Student: The target is a DUF2087 domain-containing protein from Cystobacterineae, with this sequence: MEPTVPTVSEKLSRYLDAEGRLKGWPSKRSDQLQALDYLAARLPAGVEWSERELNELLKSLHTFGDWALLRRDLYDARLLDRSLDGRRYWKVPRA

The binder is an antibody Fv that starts as: VH: QVQLVQSGAEVKKPGASVKVSCKAFGYNFNFYLLHWVRQAPGQGLEWVGWIYPAISFTNYAQKFQGRVTMTRDTSISTAYMELSRLRSDDTAVYYCARSRLDVYPLNIWGQGTMVTVSS VL: DIQMTQSPSSVSASVGDRVTIACRASESIDSYLNWYQQRPGKAPQLLIYASDELYSGVPSRFSGSGSGTDFTLTINSLQPEDFATYYCQQYYGGRLTFGGGTKLEIK

Modelled complex:
């Protein structure tokens, strides 16, 4: 089976612009988790980033200017991990 | 249907640069990695690097750092690889290939572009 | 970068034979290994991904195994179309490396 990017739910699609960027932050936590899964799927696996590099990646994946929220929420959802000193970030591998 | 189509063969002199293009069809160009892999005549495959077209984020093989630049134009779903300061051992077929972001199998390949570097 | 060593560099075999090709990584790559077939004058084609997952449309006579540093591609009951060059490729850490290739020739 060919590997593919996860499909976009009908609910999530209204939070995306024509270029696939997240253009709004959902109010419901369940929708927020779907948005976080969407964002994580668009981060390259197996790469480490500085916080600055990760912020630039997140800036290009959404339009509302809150990359710090997204970074924190990705970490809290265990979709990102980081070094103890917070200087390096990476995508959590899927099981 | 899903397809990568590359620019035509190039003949270059040592010291010159070459820029090869790869146009994508039939899938969302922005959200897959686009790799470049080369093969010298009679030799094996050598990975050059990848670009993530949604953002100009690149990852190059150490051997090519400082000589290769990968770019893209998302409006025409096209990736580019530029290799500078060419020498005769850069003579090779250069392939573009697509992969997912989390598993890197190169499942769609372009037809290859022959680059010949000779004096 | 992680080095991939393929062996043998070439092998001669007959239609119907079973052939095994080995690939060794210079450090553990978990199961992050793919196998490709390349016929003369053609681009490589994916056979196996994630060490042992058969790619869609690939005949079941192909199989892969291994994890860590030692990996194997096995072709059962060789067919005439299987005479080609085979490459392994690791993707651990987001940087790719190919093995040197194994040319499978008709005896």
């Amino acid at each position: 089976m060919e590997p593919t990017v996860p499909t976009v739910s009908e609910k999530l699609s209204r939070y995306l612009d024509a270029e696939g960027r997240l253009k709004g932050w959902p109010s419901k936590r369940s929708d927020q988790l779907q948005a976080l899964d969407y964002l994580a799927a668009r981060l390259p696996a197996g790469v480490e980033w500085s916080e600055r590099e990760l912020n630039e990646l997140l800036k290009s994946l959404h339009t509302f200017g809150d990359w710090a929220l997204l970074r924190r929420d990705l970490y809290d959802a265990r979709l990102l991990d980081r070094s103890l000193d917070g200087r390096r970030y990476w995508k959590v591998p899927r099981a | 249907q899903v397809q990568l189509v590359q620019s035509g063969a190039e003949v270059k002199k040592p010291g010159a640069s070459v820029k090869v293009s790869c146009k994508a069809f039939g899938y969302n160009f922005n959200f897959y990695l686009l790799h470049w892999v080369r093969q010298a005549p009679g030799q094996g495959l050598e990975w050059v690097g990848w670009i993530y077209p949604a953002i100009s984020f690149t990852n190059y093989a150490q051997k090519f750092q400082g000589r290769v630049t990968m770019t893209r134009d998302t409006s025409i779903s096209t990736a580019y690889m530029e290799l500078s300061r060419l020498r005769s051992d850069d003579t090779a077929v250069y392939y573009c290939a697509r992969s997912r972001l989390d598993v890197y199998p190169l499942n769609i390949w372009g037809q290859g572009t022959m680059v010949t570097v000779s004096s | 970068d992680i080095q991939m060593t393929q062996s043998p560099s070439s092998v001669s075999a007959s239609v119907g034979d079973r052939v095994t090709i080995a690939c060794r990584a210079s450090e553990s790559i978990d199961s992050y290994l793919n196998w490709y077939q390349q016929r003369p004058g053609k681009a490589p084609q994916l056979l196996i991904y994630a060490s042992d997952e058969l790619y869609s449309g690939v005949p079941s006579r192909f199989s892969g195994s291994g994890s860590g540093t030692d990996f194997t591609l096995t072709i059962n009951s060789l067919q005439p179309e299987d005479f080609a060059t085979y490459y392994c490729q690791q993707y651990y850490g987001g940087r790719l490396t190919f093995g040197g290739g194994t040319k499978l020739e008709i005896k």

What is the site like?

Tutor: It spans the target's N-terminal stretch, a loop from L43 to W49, and the helices flanking that loop. All structures and binding effects here are computed predictions, with no experimental measurements behind them. Binder residues carry H: or L: for the heavy or light chain, target residues have no prefix, and numbering is sequential along each chain. Each variant is compared with the working design, the best so far.

Student: Tell me plainly whether W to Y at position H:50 helps or harms binding.

Tutor: It harms predicted binding badly. H:W50 rests against P44 and V47, and with tyrosine the binder has no reliable placement. The smaller ring probably covers this nonpolar patch less well, so tryptophan stays.

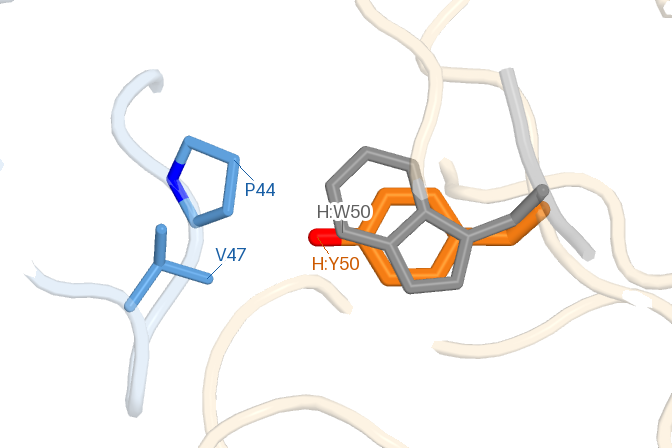
W to Y at position H:50 beside P44 and V47, with the old side chain gray, the new one orange and target residues blue. The close-ups each come from a single predicted structure, whose polar contacts are dashed; the discussion ignores those that don't recur across predictions.

Student: Is the variant with S to G at H:99, N to D at H:107 and G to R at L:93 predicted to be the better binder?

Tutor: No, predicted comparable, so it is set aside. H:N107 lies against E2, where aspartate brings like charges together. H:99 has no lasting contact either way, and L:R93 only grazes G46 and V47. Elsewhere, H:F57 loses V47 and H:R100 loses T4, with little apparent net cost.

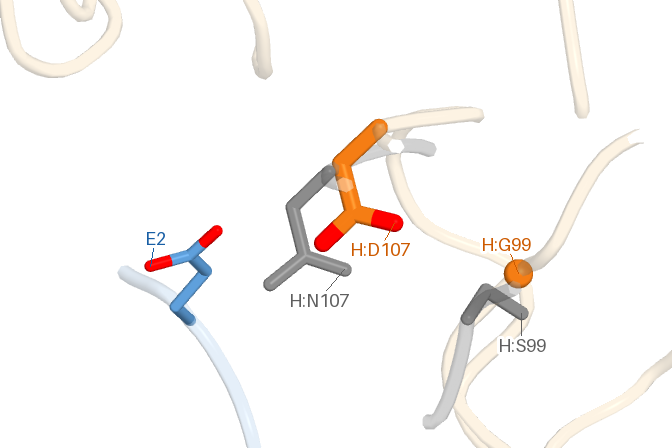
N to D at H:107 and S to G at H:99, with target E2.

Student: What's the binding verdict on D to E at position H:102?

Tutor: Unfavorable: weaker predicted binding. H:D102 only brushes A45 and K91, yet glutamate leaves the binding arrangement uncertain. Such faint contacts don't explain the loss.

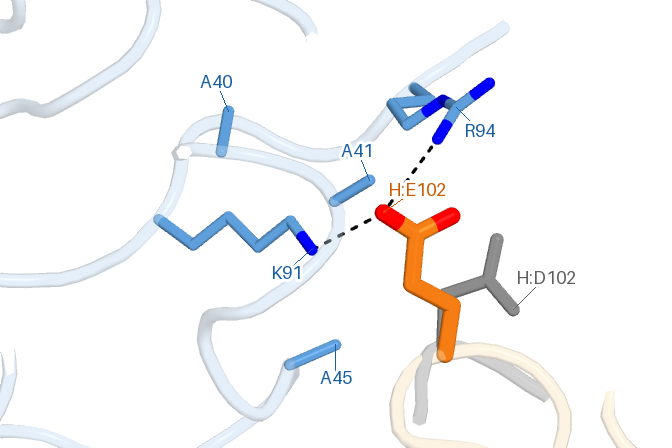
D to E at H:102, with target A40, A41, A45, K91 and R94.

Student: Could N to T at H:30, A to L at H:54 and R to K at H:98 give a tighter hold?

Tutor: Yes, a tighter predicted hold, and this becomes the working design. H:L54 reaches S60 and L61, where alanine has no stable contact, and H:T30 now skims R42. H:98 gives up its salt bridge to E2, and H:F57 loses V47. Added nonpolar contact with the helix is a plausible cause, but no mutation is tested alone.

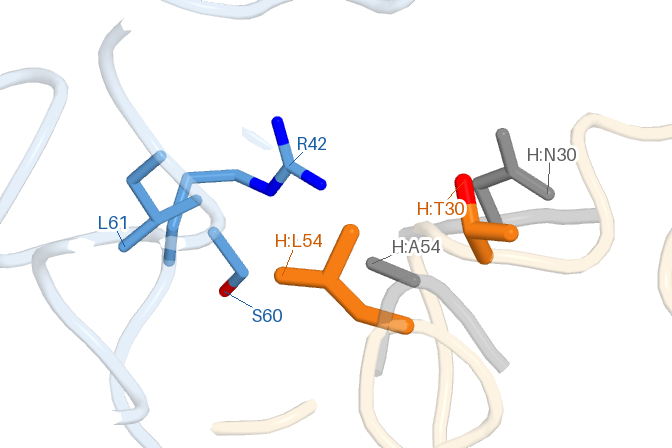
A to L at H:54 and N to T at H:30, with target R42, S60 and L61.

Student: Do Y to M at H:52, F to V at H:57 and Y to K at L:55 strengthen binding?

Tutor: No, predicted binding gets much weaker, with no dependable model of the complex. H:Y52 hydrogen-bonds to the R42 backbone and sits against R42, P44 and L57, while H:F57 meets W49 and L:Y55 meets E2. All these rings go at once, so the blame can't be divided.

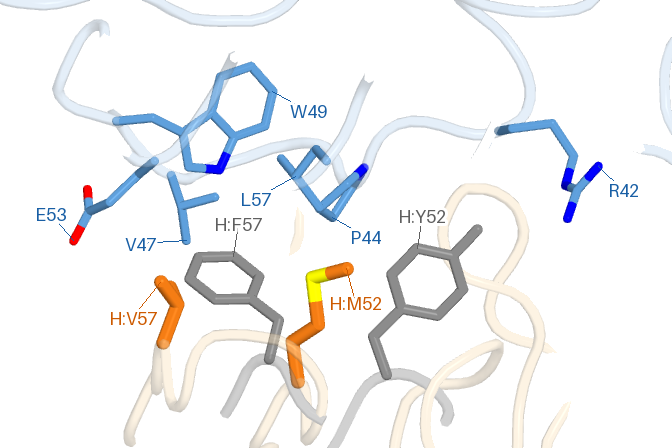
Y to M at H:52 and F to V at H:57, with target R42, P44, W49 and L57.

Student: Do R to Y at H:100, L to W at H:101 and G to W at L:94 help or harm?

Tutor: They harm predicted binding severely, and no clear placement emerges. H:R100 touches P3, while H:L101 nestles against R42 and P44 and forms a backbone-to-backbone hydrogen bond with A45. L:G94 skirts A45 through V47. Bulky rings may simply not fit so near the target loop.

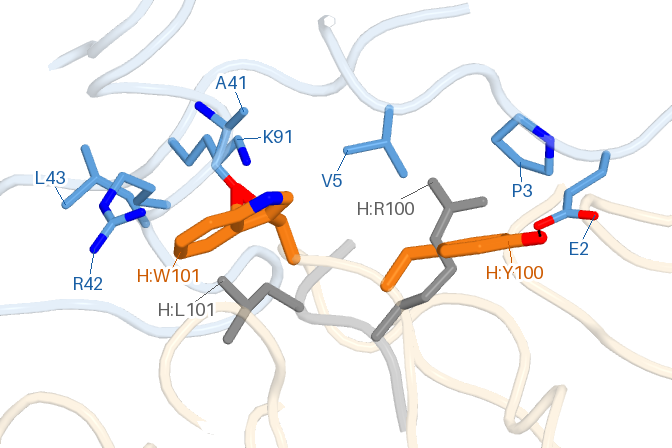
L to W at H:101 and R to Y at H:100, with target P3, A41, R42 and L43.

Student: Is the variant with Y to W at H:52 and R to K at H:100 predicted to be better?

Tutor: No, predicted far worse, with its position on the target unresolved. Lysine keeps the charge of H:R100, which touches P3, but tryptophan is larger than tyrosine and lacks its hydroxyl. I suspect a disturbed hydrogen bond to the R42 backbone, though either mutation could contribute.

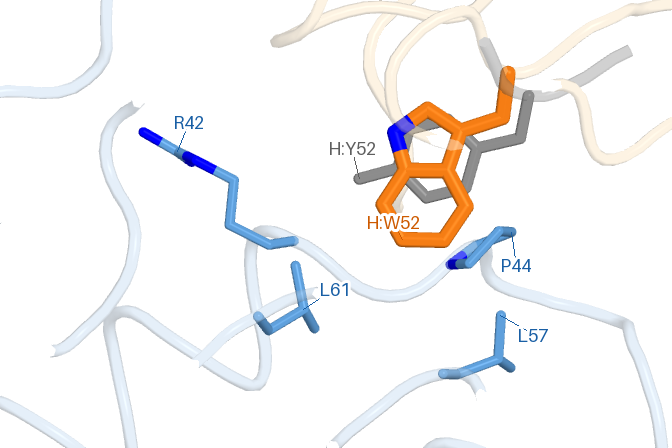
Y to W at H:52, with target R42, P44, L57 and L61.

Student: What's the verdict on I to V at position H:108?

Tutor: Indifferent: no real change in predicted binding. Neither side chain keeps contact with the target, which may be why a methyl group matters little. Isoleucine stays.

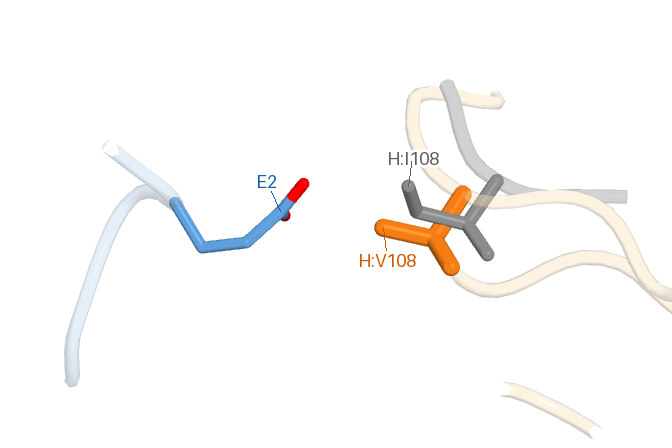
I to V at H:108, with target E2.

Student: Could N to G at H:107 and G to S at L:93 tighten the hold?

Tutor: No, the modelled hold stays similar. Before and after, H:107 merely grazes E2 and L:93 grazes G46. L:S56 gains contact with M1, but neither mutation is kept.

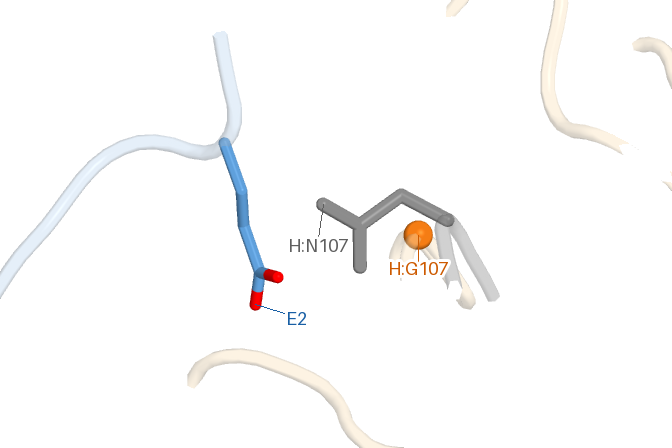
N to G at H:107, with target E2.

Student: Does F to N at position H:57 strengthen binding?

Tutor: No, computed binding gets far weaker. H:F57 leans on W49, and with asparagine no trustworthy complex emerges. A short polar side chain probably cannot cover that tryptophan ring.

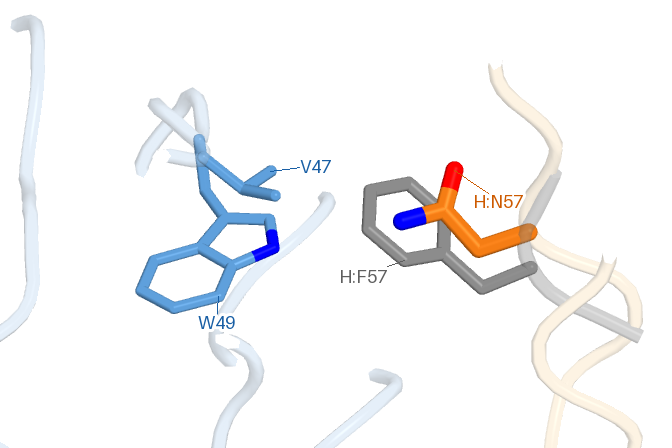
F to N at H:57, with target V47 and W49.

Student: Tell me whether F to V at H:31 with L to W at H:101 helps or harms.

Tutor: It harms predicted binding greatly, leaving the docking uncertain. H:F31 lies against V5 and R42, and H:L101 also meets R42. Shrinking one may leave a gap, while enlarging the other may crowd the loop. Both variants containing H:W101 fare badly, but neither isolates it.

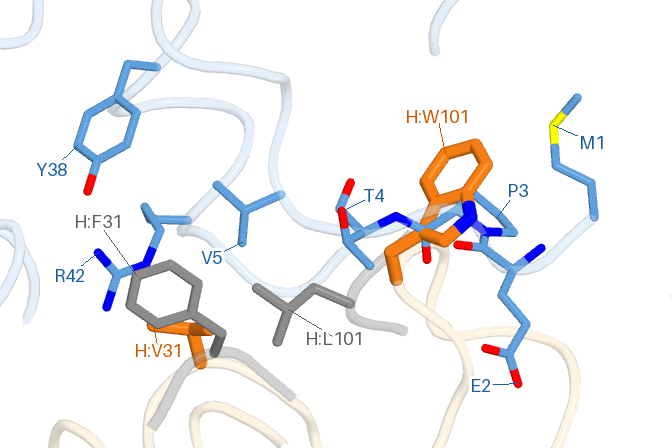
L to W at H:101 and F to V at H:31, overlaid on the working design's pose, with target V5, Y38 and R42.

Student: Is G to R at position L:93, on its own, predicted to give a better binder?

Tutor: Yes, predicted better, and it joins the working design. Arginine, like glycine, only brushes G46, so the contacts don't explain the gain. Its earlier appearance, with other mutations on the starting design, shows no benefit, so a neutral combination can contain a mutation worth trying separately.

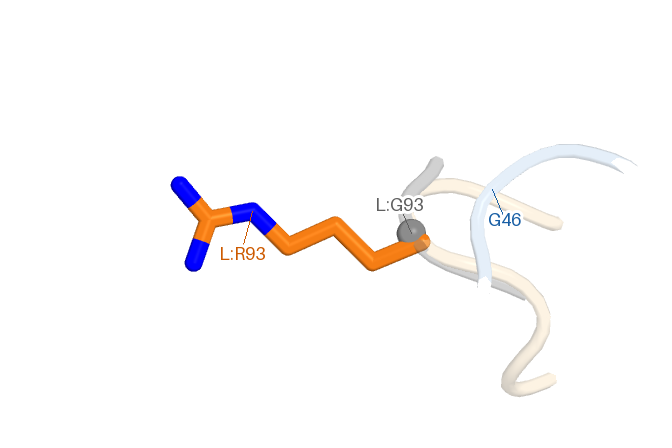
G to R at L:93, with target G46.

Student: What's the verdict on L to I at H:54 with R to D at H:100?

Tutor: Favorable: stronger predicted binding, and both are kept. H:I54 retains S60 and L61 and adds L57, while H:100 shifts from T4, its partner in the working design, to P3. Elsewhere, H:Y32 gains V5, H:I55 gains W49, and H:D102 forms a salt bridge with K91. Isoleucine's branching may suit the helix better, but the credit belongs to the pair.

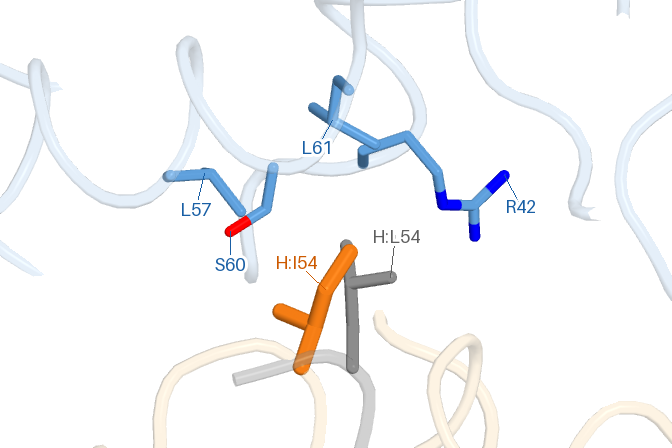
L to I at H:54, with target R42, L57, S60 and L61.

Student: Could F to K at position H:57 give a tighter hold?

Tutor: Yes, a tighter hold is predicted, and lysine is carried forward. H:F57 at this stage touches V47, W49 and E53. Lysine keeps W49 and E53, adding a salt bridge to E53 and a hydrogen bond to the E48 backbone. Unlike asparagine, it seems long enough to lie along W49 while its charged tip finds polar partners. H:F31 also gains L61, H:I55 gains E53, and H:L101 gains L43.

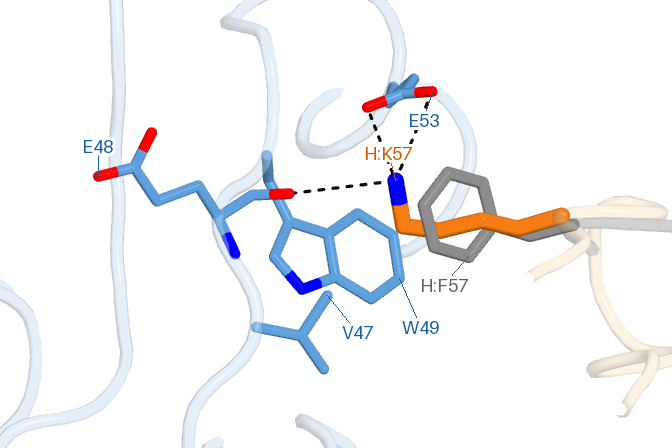
F to K at H:57, with target V47, E48, W49 and E53.

Student: Does I to T at position H:55 strengthen binding?

Tutor: No, predicted binding stays roughly where it is. Isoleucine touches W49, E53, E56 and L57, whereas threonine keeps only L57, suggesting that the other contacts add little. The working design keeps isoleucine.

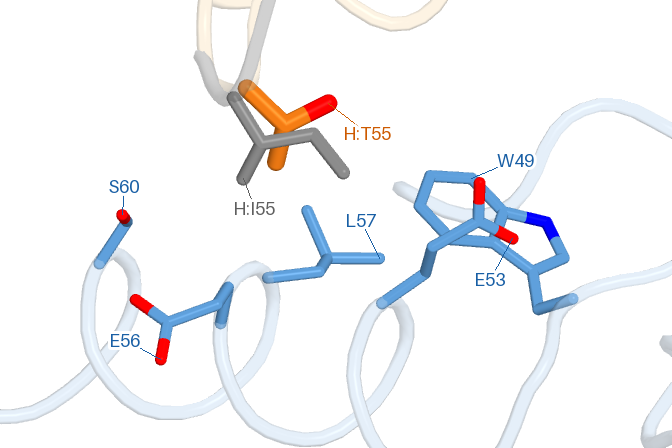
I to T at H:55, with target W49, E53, E56, L57 and S60.

Student: Does Y to H at position L:55 help or harm?

Tutor: Neither, really, in the predictions. Tyrosine rests on P3, while the smaller histidine just skims E2 and P3. Close contact here appears dispensable, though tyrosine stays.

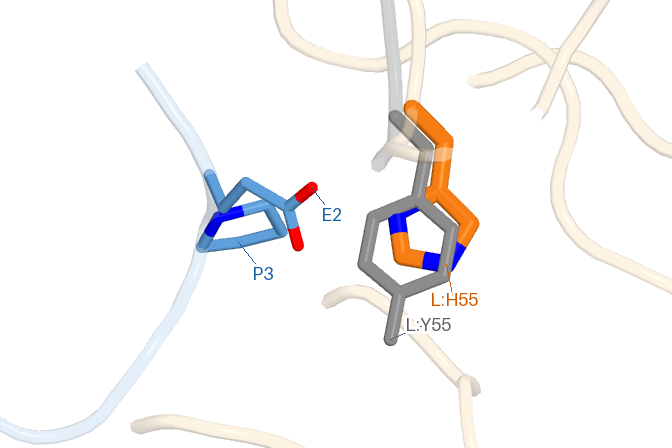
Y to H at L:55, with target E2 and P3.

Student: Is the variant with S to N at position L:56 predicted to bind better?

Tutor: No, predicted comparable, and it isn't adopted. Serine has no persistent contact, and asparagine only just reaches E2, probably too lightly to matter.

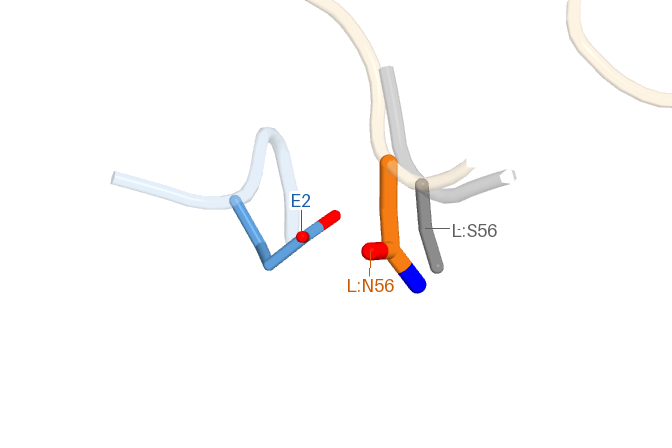
S to N at L:56, with target E2.

Student: What's the verdict on Y to S at H:52, D to L at H:100 and L to I at H:101?

Tutor: Unfavorable: much weaker predicted binding, with no settled placement. The original residues hydrogen-bond to the backbones of R42, T4 and A45, respectively. Serine also removes the ring lying against P44, W49 and L57, and isoleucine reshapes the side chain facing R42 through P44. Any of these changes could be responsible.

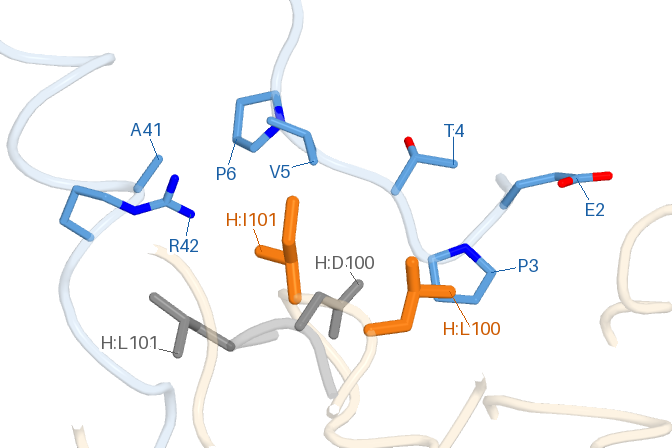
L to I at H:101 and D to L at H:100, overlaid on the working design's pose, with target P3, T4, A41 and R42.

Student: Which design comes out best overall?

Tutor: The one carrying H:T30, H:I54, H:K57, H:K98, H:D100 and L:R93. It is predicted to bind far better than the start, with a confidently modelled interface. Its sequence is: VH: QVQLVQSGAEVKKPGASVKVSCKAFGYNFTFYLLHWVRQAPGQGLEWVGWIYPIISKTNYAQKFQGRVTMTRDTSISTAYMELSRLRSDDTAVYYCAKSDLDVYPLNIWGQGTMVTVSS VL: DIQMTQSPSSVSASVGDRVTIACRASESIDSYLNWYQQRPGKAPQLLIYASDELYSGVPSRFSGSGSGTDFTLTINSLQPEDFATYYCQQYYRGRLTFGGGTKLEIK

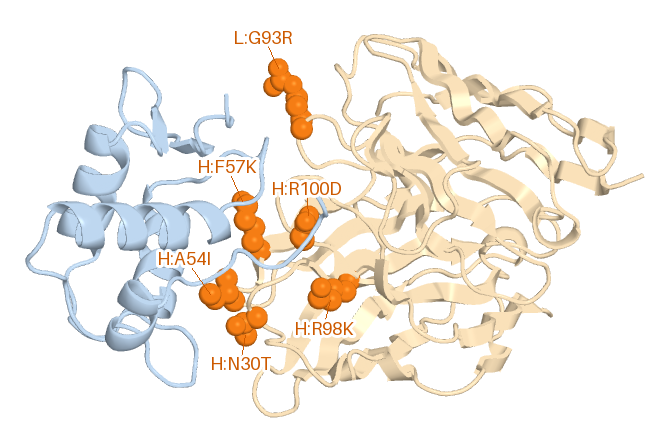
The whole final complex, with the target pale blue, the binder pale orange and side chains that differ from the start as orange spheres.

Student: So what does this target want from a binder?

Tutor: The predictions favor aromatic and aliphatic heavy-chain side chains around R42 through W49. That means tryptophan at H:50 against V47, phenylalanine at H:31 against R42, tyrosine at H:52 bonding to the R42 backbone, and leucine at H:101 along the loop. Of these, only H:50 is tested alone.

They also favor a branched nonpolar residue at H:54 facing L57 and L61, and a long, positive one at H:57 that covers W49 and pairs with E53. Aspartate suits H:102, which ends up paired with R94, and is accommodated at H:100 beside T4. Arginine is preferred at L:93 for unclear reasons.

H:55, H:107, H:108, L:55 and L:56 tolerate the mutations tried. The predictions argue against a smaller ring at H:50, a short polar residue at H:57 and a longer acid at H:102, and, less certainly, against replacing H:F31, H:Y52 or H:L101.